User: The target is the gliding motility-associated lipoprotein GldH from Bacteroides.

Target sequence: MNSRRKTNPTAFGRNLLQLLAVCALCACDKQAVYHNFHSLPSEGWSKQDTVVFDVTVPDSQTNYRLDIEIRNTNRYPYQDIGLGLCYCGPGISQTTTDSLHYILADRQGHWKGEGWGGLYQTRFPAGTIRIDSAGTYRLKLIHTLPNETLPGINDIGIRLVRQAGGSYPHQSAEK

Starting nanobody, numbered sequentially: QVQLQESGGGLVQAGGSLRLSCAASGNPDAISSMGWYRQAPGKEREFVAAILEFDYTYYADSVKGRFTISRDNAKNTVYLQMNSLKPEDTAVYYCASRGPDYWGQGTQVTVSS

Computed backbone of the complex, before any changes:
Amino acid sequence: MNSRRKTNPTAFGRNLLQLLAVCALCACDKQAVYHNFHSLPSEGWSKQDTVVFDVTVPDSQTNYRLDIEIRNTNRYPYQDIGLGLCYCGPGISQTTTDSLHYILADRQGHWKGEGWGGLYQTRFPAGTIRIDSAGTYRLKLIHTLPNETLPGINDIGIRLVRQAGGSYPHQSAEK
Amino acid sequence: QVQLQESGGGLVQAGGSLRLSCAASGNPDAISSMGWYRQAPGKEREFVAAILEFDYTYYADSVKGRFTISRDNAKNTVYLQMNSLKPEDTAVYYCASRGPDYWGQGTQVTVSS
Repeated sequence: MNSRRKTNPTAFGRNLLQLLAVCALCACDKQAVYHNFHSLPSEGWSKQDTVVFDVTVPDSQTNYRLDIEIRNTNRYPYQDIGLGLCYCGPGISQTTTDSLHYILADRQGHWKGEGWGGLYQTRFPAGTIRIDSAGTYRLKLIHTLPNETLPGINDIGIRLVRQAGGSYPHQSAEK
Repeated sequence: QVQLQESGGGLVQAGGSLRLSCAASGNPDAISSMGWYRQAPGKEREFVAAILEFDYTYYADSVKGRFTISRDNAKNTVYLQMNSLKPEDTAVYYCASRGPDYWGQGTQVTVSS
């Protein structure tokens, strides 16, 4: 709990700013239909701990790009990470699974992610997901390294972005 | 192209408080994460605090419990509330964005004993 020192003892929030703030622009990713993170315990990410995202998608018969985002600290001891991804939901008769492998640091040991005082965030492509029915989908992530408890992963997130129609292999069906 | 403008620096007695502001404009992706660094004379620039997407906050150990970072998304403005200030907090404070690829010009904070 932060210390609340009064900075405006005479002012109480009835100013011009409240009128302008009605059109509040969230710091959220406007291009994504879903973008969220889950924090992992400071003692580490257990091999038995499945991270679950419940994702509501508004469109039918639409292709989405899936990105995975990882926030690591300097305590992460490896150059790379392995993840297991599975997802299920309406219109998916079988659970889809995938094994993912990502590089977090270059050969010289420099983290590839955007860094803030020893916290580094990297966005990785995780492929395209075809969604035939609007609804809520469940995406699950585990780490696949041999560690029982994997240190130094602070948060893990996913980002789901509608793919625009195009002329190349991952193009969505129009309507 | 990102513009970052700090304000709120000044001279304050030890034990006092100050609130810094950083108004940002530019590409939304480039200002989705913002934070503060500081540099005292003769020292390297050091991390103070950051606020990431979904208002996730992260602090240097030296300021935890005394400083609070916050954001007004409607104004694209980040604040650093600095309480219980000490002479060792004296520095130029820089607003930064995108981890950090972009920097403001800095605002001086001087804490007198």

Expert: All structures and binding outcomes here come from computation, not experiment.

User: The first design combines Ala50→Val, Leu52→Ile and Arg98→Asn. Ala50 and Leu52 rest against target Trp116, while Arg98 grazes it and target Glu114. Better, worse or a tie?

Expert: Far worse, as predicted, with no reliable pose. Branching close to the backbone may crowd the tryptophan, but no mutation is tested alone.

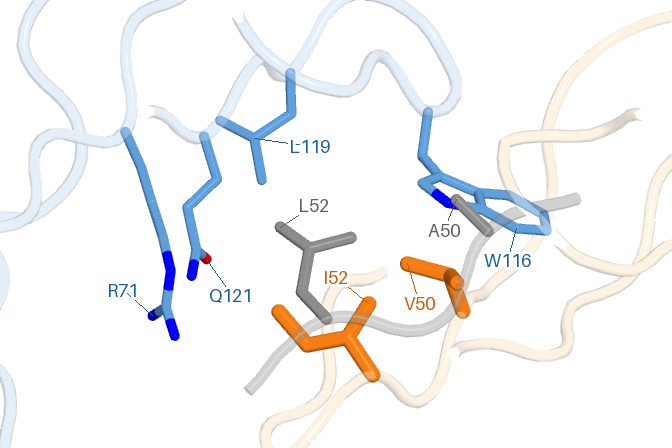
Leu52→Ile and Ala50→Val near target Trp116 and Gln121, with old side chains gray, new ones orange and target residues blue. Dashes in these pictures mark polar contacts in a single prediction; the description keeps to bonds found in a majority of the models.

User: Binder Tyr58 contacts target Trp116, Gly117 and Leu119, hydrogen-bonding to Gly117's backbone. Does Tyr58→Asp with Arg98→Val help or hurt?

Expert: It hurts the prediction badly, leaving no dependable pose. Aspartate probably cannot replace a ring on this nonpolar patch, though valine may contribute.

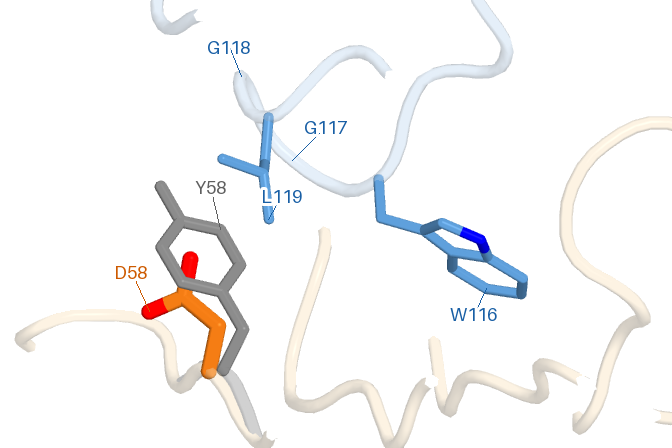
Tyr58→Asp laid onto the earlier pose, near target Trp116, Gly117 and Leu119.

User: Are Glu53→Asp, Tyr56→Phe and Pro100→Lys favourable together? Glu53 sits near the like-charged target Glu69. Tyr56 skims target Arg71, Leu119, Asn154 and Asp155, and Pro100 skims target Gly115 and Trp116.

Expert: They look neutral in the prediction, so the start remains the running best. Phe56 settles against target Arg71, Leu119 and Asp155, Lys100 meets Trp116, and Asp53 keeps the charge conflict. As the pose shifts, binder Arg98 gains a salt bridge to target Glu114, while binder Ser33 and Tyr37 lose hydrogen bonds. Gains and losses may cancel.

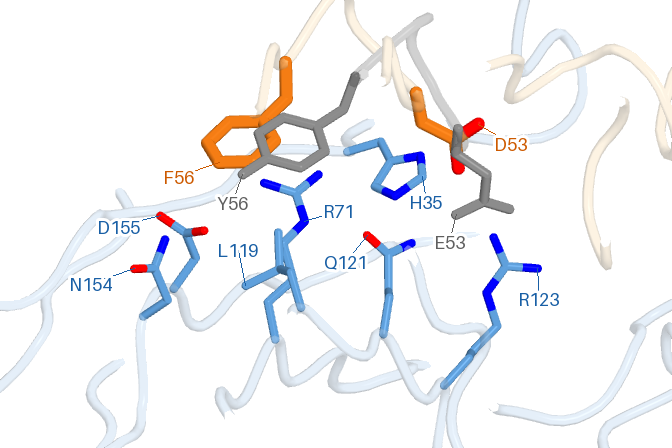
Glu53→Asp and Tyr56→Phe near target Arg71, Leu119 and Asp155.

User: How does Pro100→Tyr rank, replacing that light contact with target Gly115 and Trp116?

Expert: Worse in the prediction, with no trustworthy pose. A large ring may not fit there.

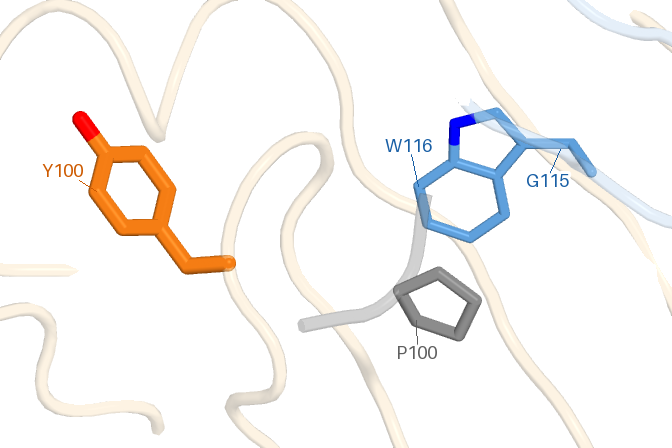
Pro100→Tyr laid onto the earlier pose, beside target Gly115 and Trp116.

User: Binder Ala96 lies against target Trp116. Does Ala96→Gln help or hurt?

Expert: It is predicted to hurt severely, and no convincing pose emerges. A longer, polar side chain probably intrudes on the tryptophan's space.

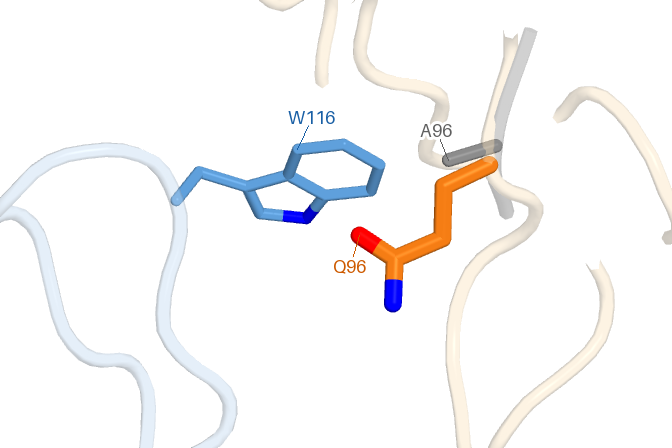
Ala96→Gln laid onto the earlier pose, beside target Trp116.

User: Is Leu52→Met, at another contact with target Trp116, favourable?

Expert: Favourable, by prediction, and it becomes the running best. Met52 keeps that contact in a shifted pose. Binder Tyr56 meets target Leu119 and binder Glu53 leaves target Glu69, although binder Tyr58 and Gly99 lose hydrogen bonds to the target backbone. Flexible methionine may permit a fit with less repulsion.

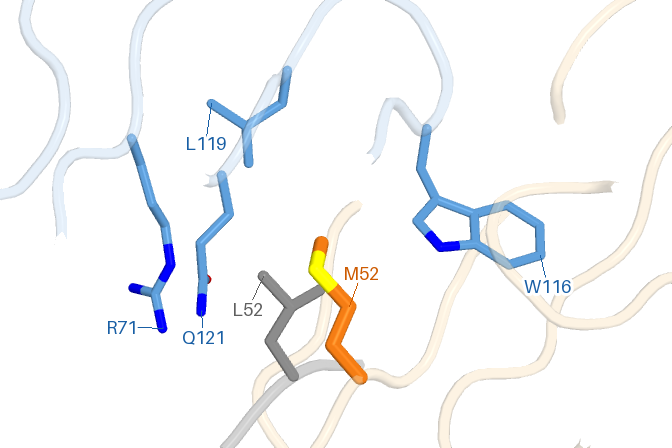
Leu52→Met near target Trp116, Leu119 and Gln121.

User: Next come Met52→Leu, Thr57→Lys and Arg98→Lys. Met52 touches target Trp116, Thr57 has no stable contact, and Arg98 brushes target Glu114 and Trp116. Better, worse or a tie?

Expert: Predicted worse. All three positions keep similar contacts, but the pose moves and binder Phe54 loses target Cys28. Giving up methionine may undo its benefit.

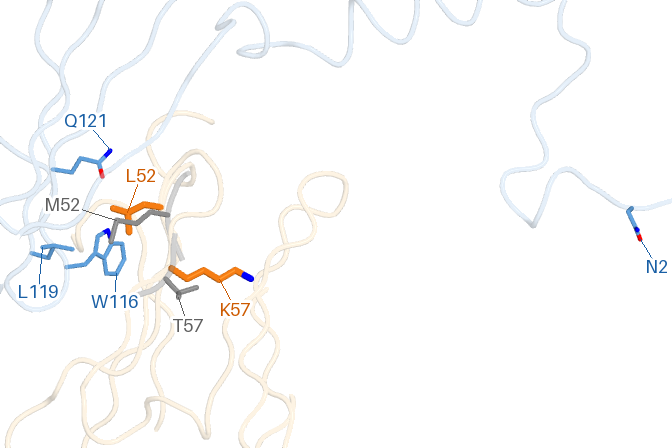
Met52→Leu and Thr57→Lys, with target Trp116, Leu119 and Gln121.

User: Does Met52→Leu with Phe54→Pro and Arg98→Lys help or hurt? In the running best, binder Phe54 touches target Cys28, Asp29 and His35.

Expert: It helps, computationally, and all three carry forward. In a new pose, Pro54 sits against target His35 and Phe37, Leu52 adds target Gln121, and Lys98 meets target Glu114. Binder Glu53's backbone hydrogen-bonds to target Arg71 and Gln121, and binder Tyr58 regains its bond to Gly117. The previous design shares two of these mutations, which suggests proline helps by shaping CDR2, though that design also carries Lys57.

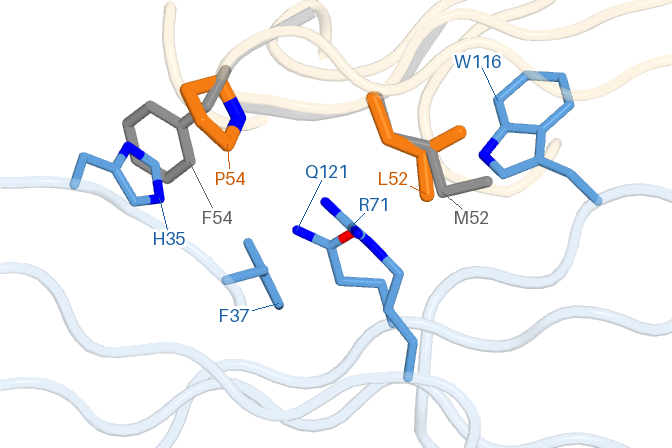
Phe54→Pro and Met52→Leu, with the old binder laid onto the new pose, near target His35, Phe37 and Trp116.

User: Neither binder Ser32 nor Thr57 holds a lasting target contact. Are Ser32→Lys and Thr57→Lys favourable?

Expert: Favourable in the prediction, giving a new running best. Lys32 lies near the like-charged target Arg123 and Lys57 finds no regular partner, so the contacts do not explain the gain.

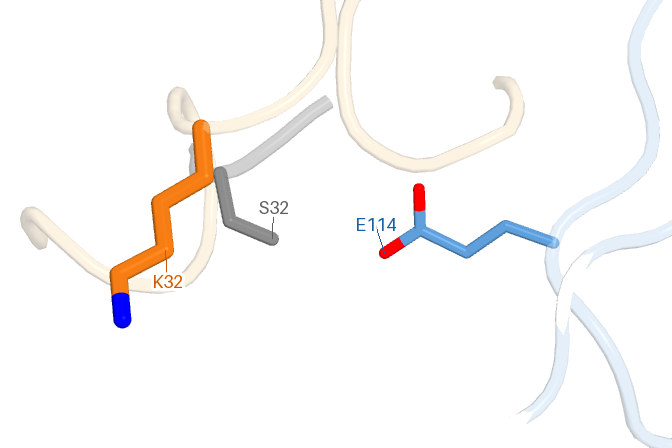
Ser32→Lys, with target Glu114.

User: Binder Pro100 now rests against target Trp116. How does Pro100→Ile rank?

Expert: A predicted tie, so proline stays. Ile100 only grazes target Gly115, suggesting that proline's contact is dispensable.

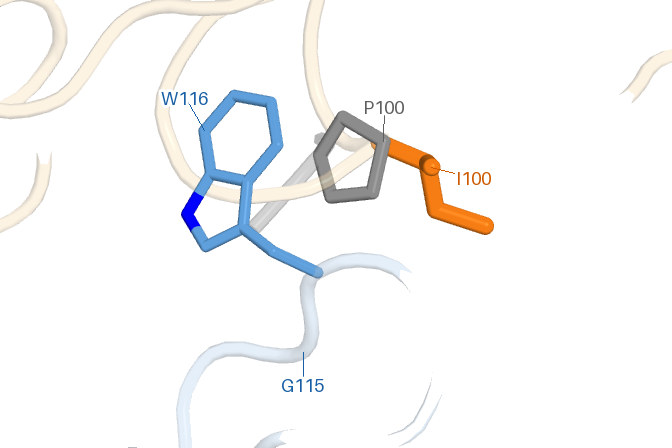
Pro100→Ile beside target Gly115 and Trp116.

User: Does Tyr58→His help or hurt, given tyrosine's contacts with target Trp116, Gly117 and Leu119?

Expert: Neither, by prediction, and tyrosine stays. His58 touches target Trp116 and Leu119 and hydrogen-bonds to the backbones of Trp116 and Gly117. Another polar ring apparently does the same job.

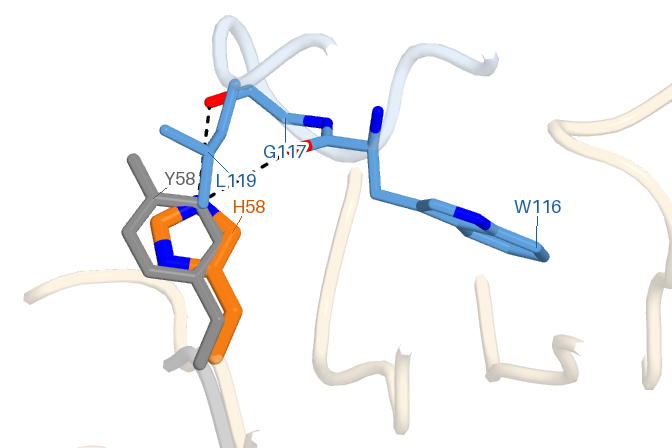
Tyr58→His beside target Trp116, Gly117 and Leu119.

User: Are Tyr56→Arg, Tyr58→Gly and Ser97→Thr favourable? Tyr56 leans on target Arg71 and Leu119, Tyr58 covers the patch just described, and Ser97 brushes target Trp116.

Expert: Strongly unfavourable in the prediction, with no credible pose. Two rings disappear and arginine may repel target Arg71, but the effects cannot be separated.

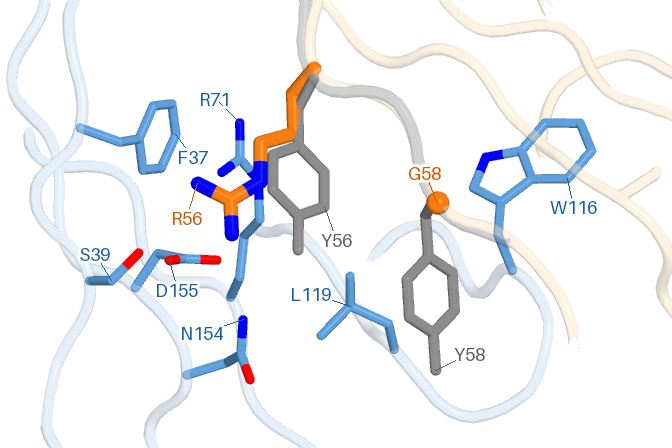
Tyr56→Arg and Tyr58→Gly laid onto the earlier pose, near target Arg71, Trp116 and Leu119.

User: How do Pro54→Gly, Lys98→Ala and Gly99→Ser rank? Pro54 touches target His35 and Phe37, Lys98 now only skims target Glu114 and Trp116, and Gly99 shares a backbone hydrogen bond with target Gly115.

Expert: Far worse, as modelled. Gly54 has no persistent contact, Ala98 stays marginal, and Ser99 trades the backbone bond for contact with target Glu114. Binder Leu52 and Glu53 both lose target Gln121. Glycine may loosen CDR2, though serine could also be costly.

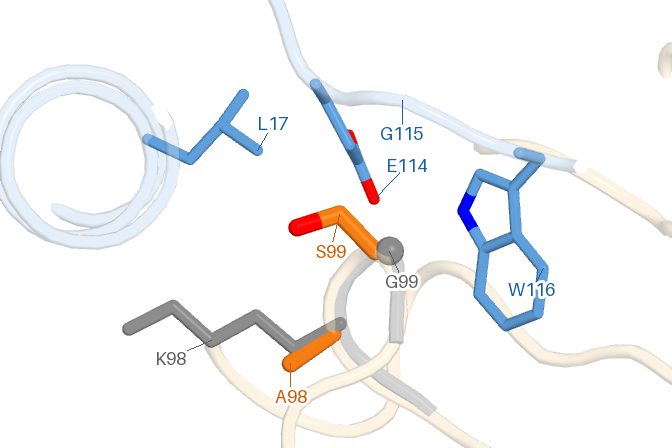
Gly99→Ser and Lys98→Ala, with the old binder laid onto the new pose, near target Glu114, Gly115 and Trp116.

User: Besides its backbone bonds, binder Glu53 now forms a salt bridge with target Arg123. Does Glu53→Tyr with Pro54→Asn help or hurt?

Expert: It is predicted to hurt. In a shifted pose, Tyr53 keeps the backbone bonds and touches target Phe37, Glu69, Gln121 and Arg123, while Asn54 retains only Phe37. The added contacts apparently cannot make up for losing the salt bridge and proline together.

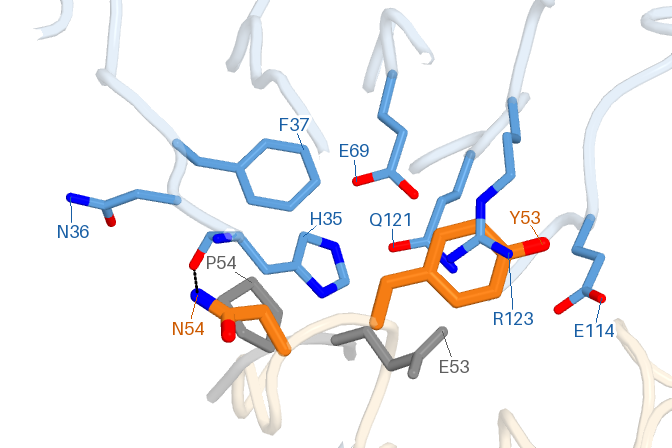
Glu53→Tyr and Pro54→Asn near target His35, Phe37 and Arg123.

User: Are Pro54→Ile and Lys98→Arg favourable, replacing proline's contacts with target His35 and Phe37 and lysine's faint ones?

Expert: Unfavourable, by prediction. Both keep the same partners, but the pose shifts. Binder Tyr56 gains a hydrogen bond to target Asp155, while binder Leu52 and Glu53 lose target Gln121. Proline's backbone constraint may matter more than nonpolar contact alone.

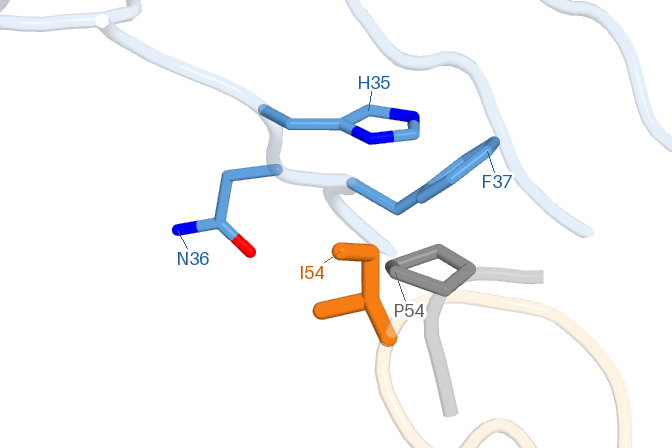
Pro54→Ile, with the old binder laid onto the new pose, near target His35 and Phe37.

User: Binder Tyr56 contacts target Arg71 and Leu119. Is Tyr56→Ile better, worse or a tie?

Expert: Far worse in the prediction. Ile56 keeps only Arg71 and the pose moves. Binder Gly99 gains a hydrogen bond to target Glu114, but binder Leu52 and Glu53 again lose target Gln121. A flat ring probably spans Arg71 and Leu119 better, consistent with phenylalanine being tolerated earlier.

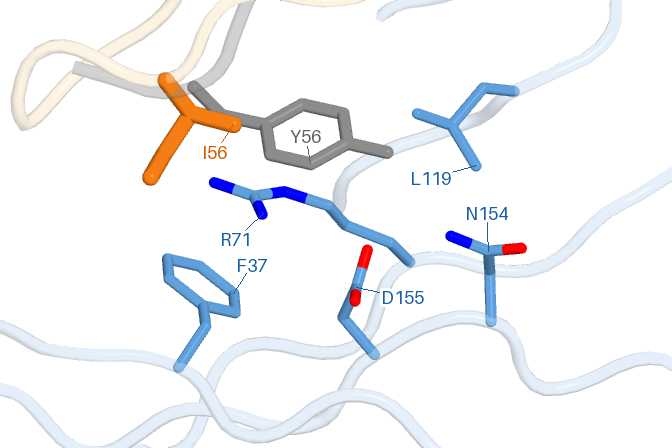
Tyr56→Ile near target Arg71 and Leu119.

User: Which design is best overall?

Expert: The one carrying Ser32→Lys, Phe54→Pro, Thr57→Lys and Arg98→Lys, with Leu52 restored. It is predicted to bind far better than the start, with a confidently modelled interface.

Its sequence: QVQLQESGGGLVQAGGSLRLSCAASGNPDAIKSMGWYRQAPGKEREFVAAILEPDYKYYADSVKGRFTISRDNAKNTVYLQMNSLKPEDTAVYYCASKGPDYWGQGTQVTVSS

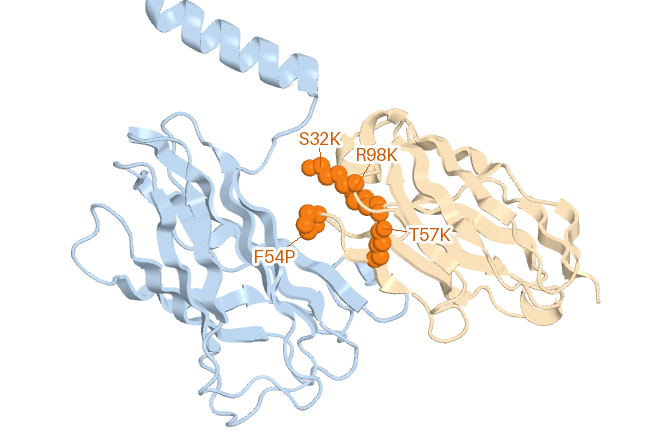
The final complex, with the target pale blue, the binder pale orange and side chains that differ from the start as orange spheres.

User: What does this target want from a binder?

Expert: The predictions favour enclosing target Trp116 with binder Ser33, Tyr37, Phe47, Ala50, Leu52, Tyr58 and Ala96. Keep 96 small, and probably 50 too, with leucine or methionine at 52. They favour an aromatic ring at 56, against target Arg71 and Leu119, and a hydrogen-bonding ring, tyrosine or histidine, at 58.

The favoured CDR2 has Pro54 against target His35 and Phe37, and Glu53 pairing with target Arg123 while its backbone bonds to Arg71 and Gln121. Binder Gly99 adds a backbone bond to target Gly115. Lysines at 32 and 57 are favoured as a pair, for unclear reasons.

The predictions argue against glutamine at 96, tyrosine at 100, removing either ring at 56 or 58, and changes that pull CDR2 away from target Gln121.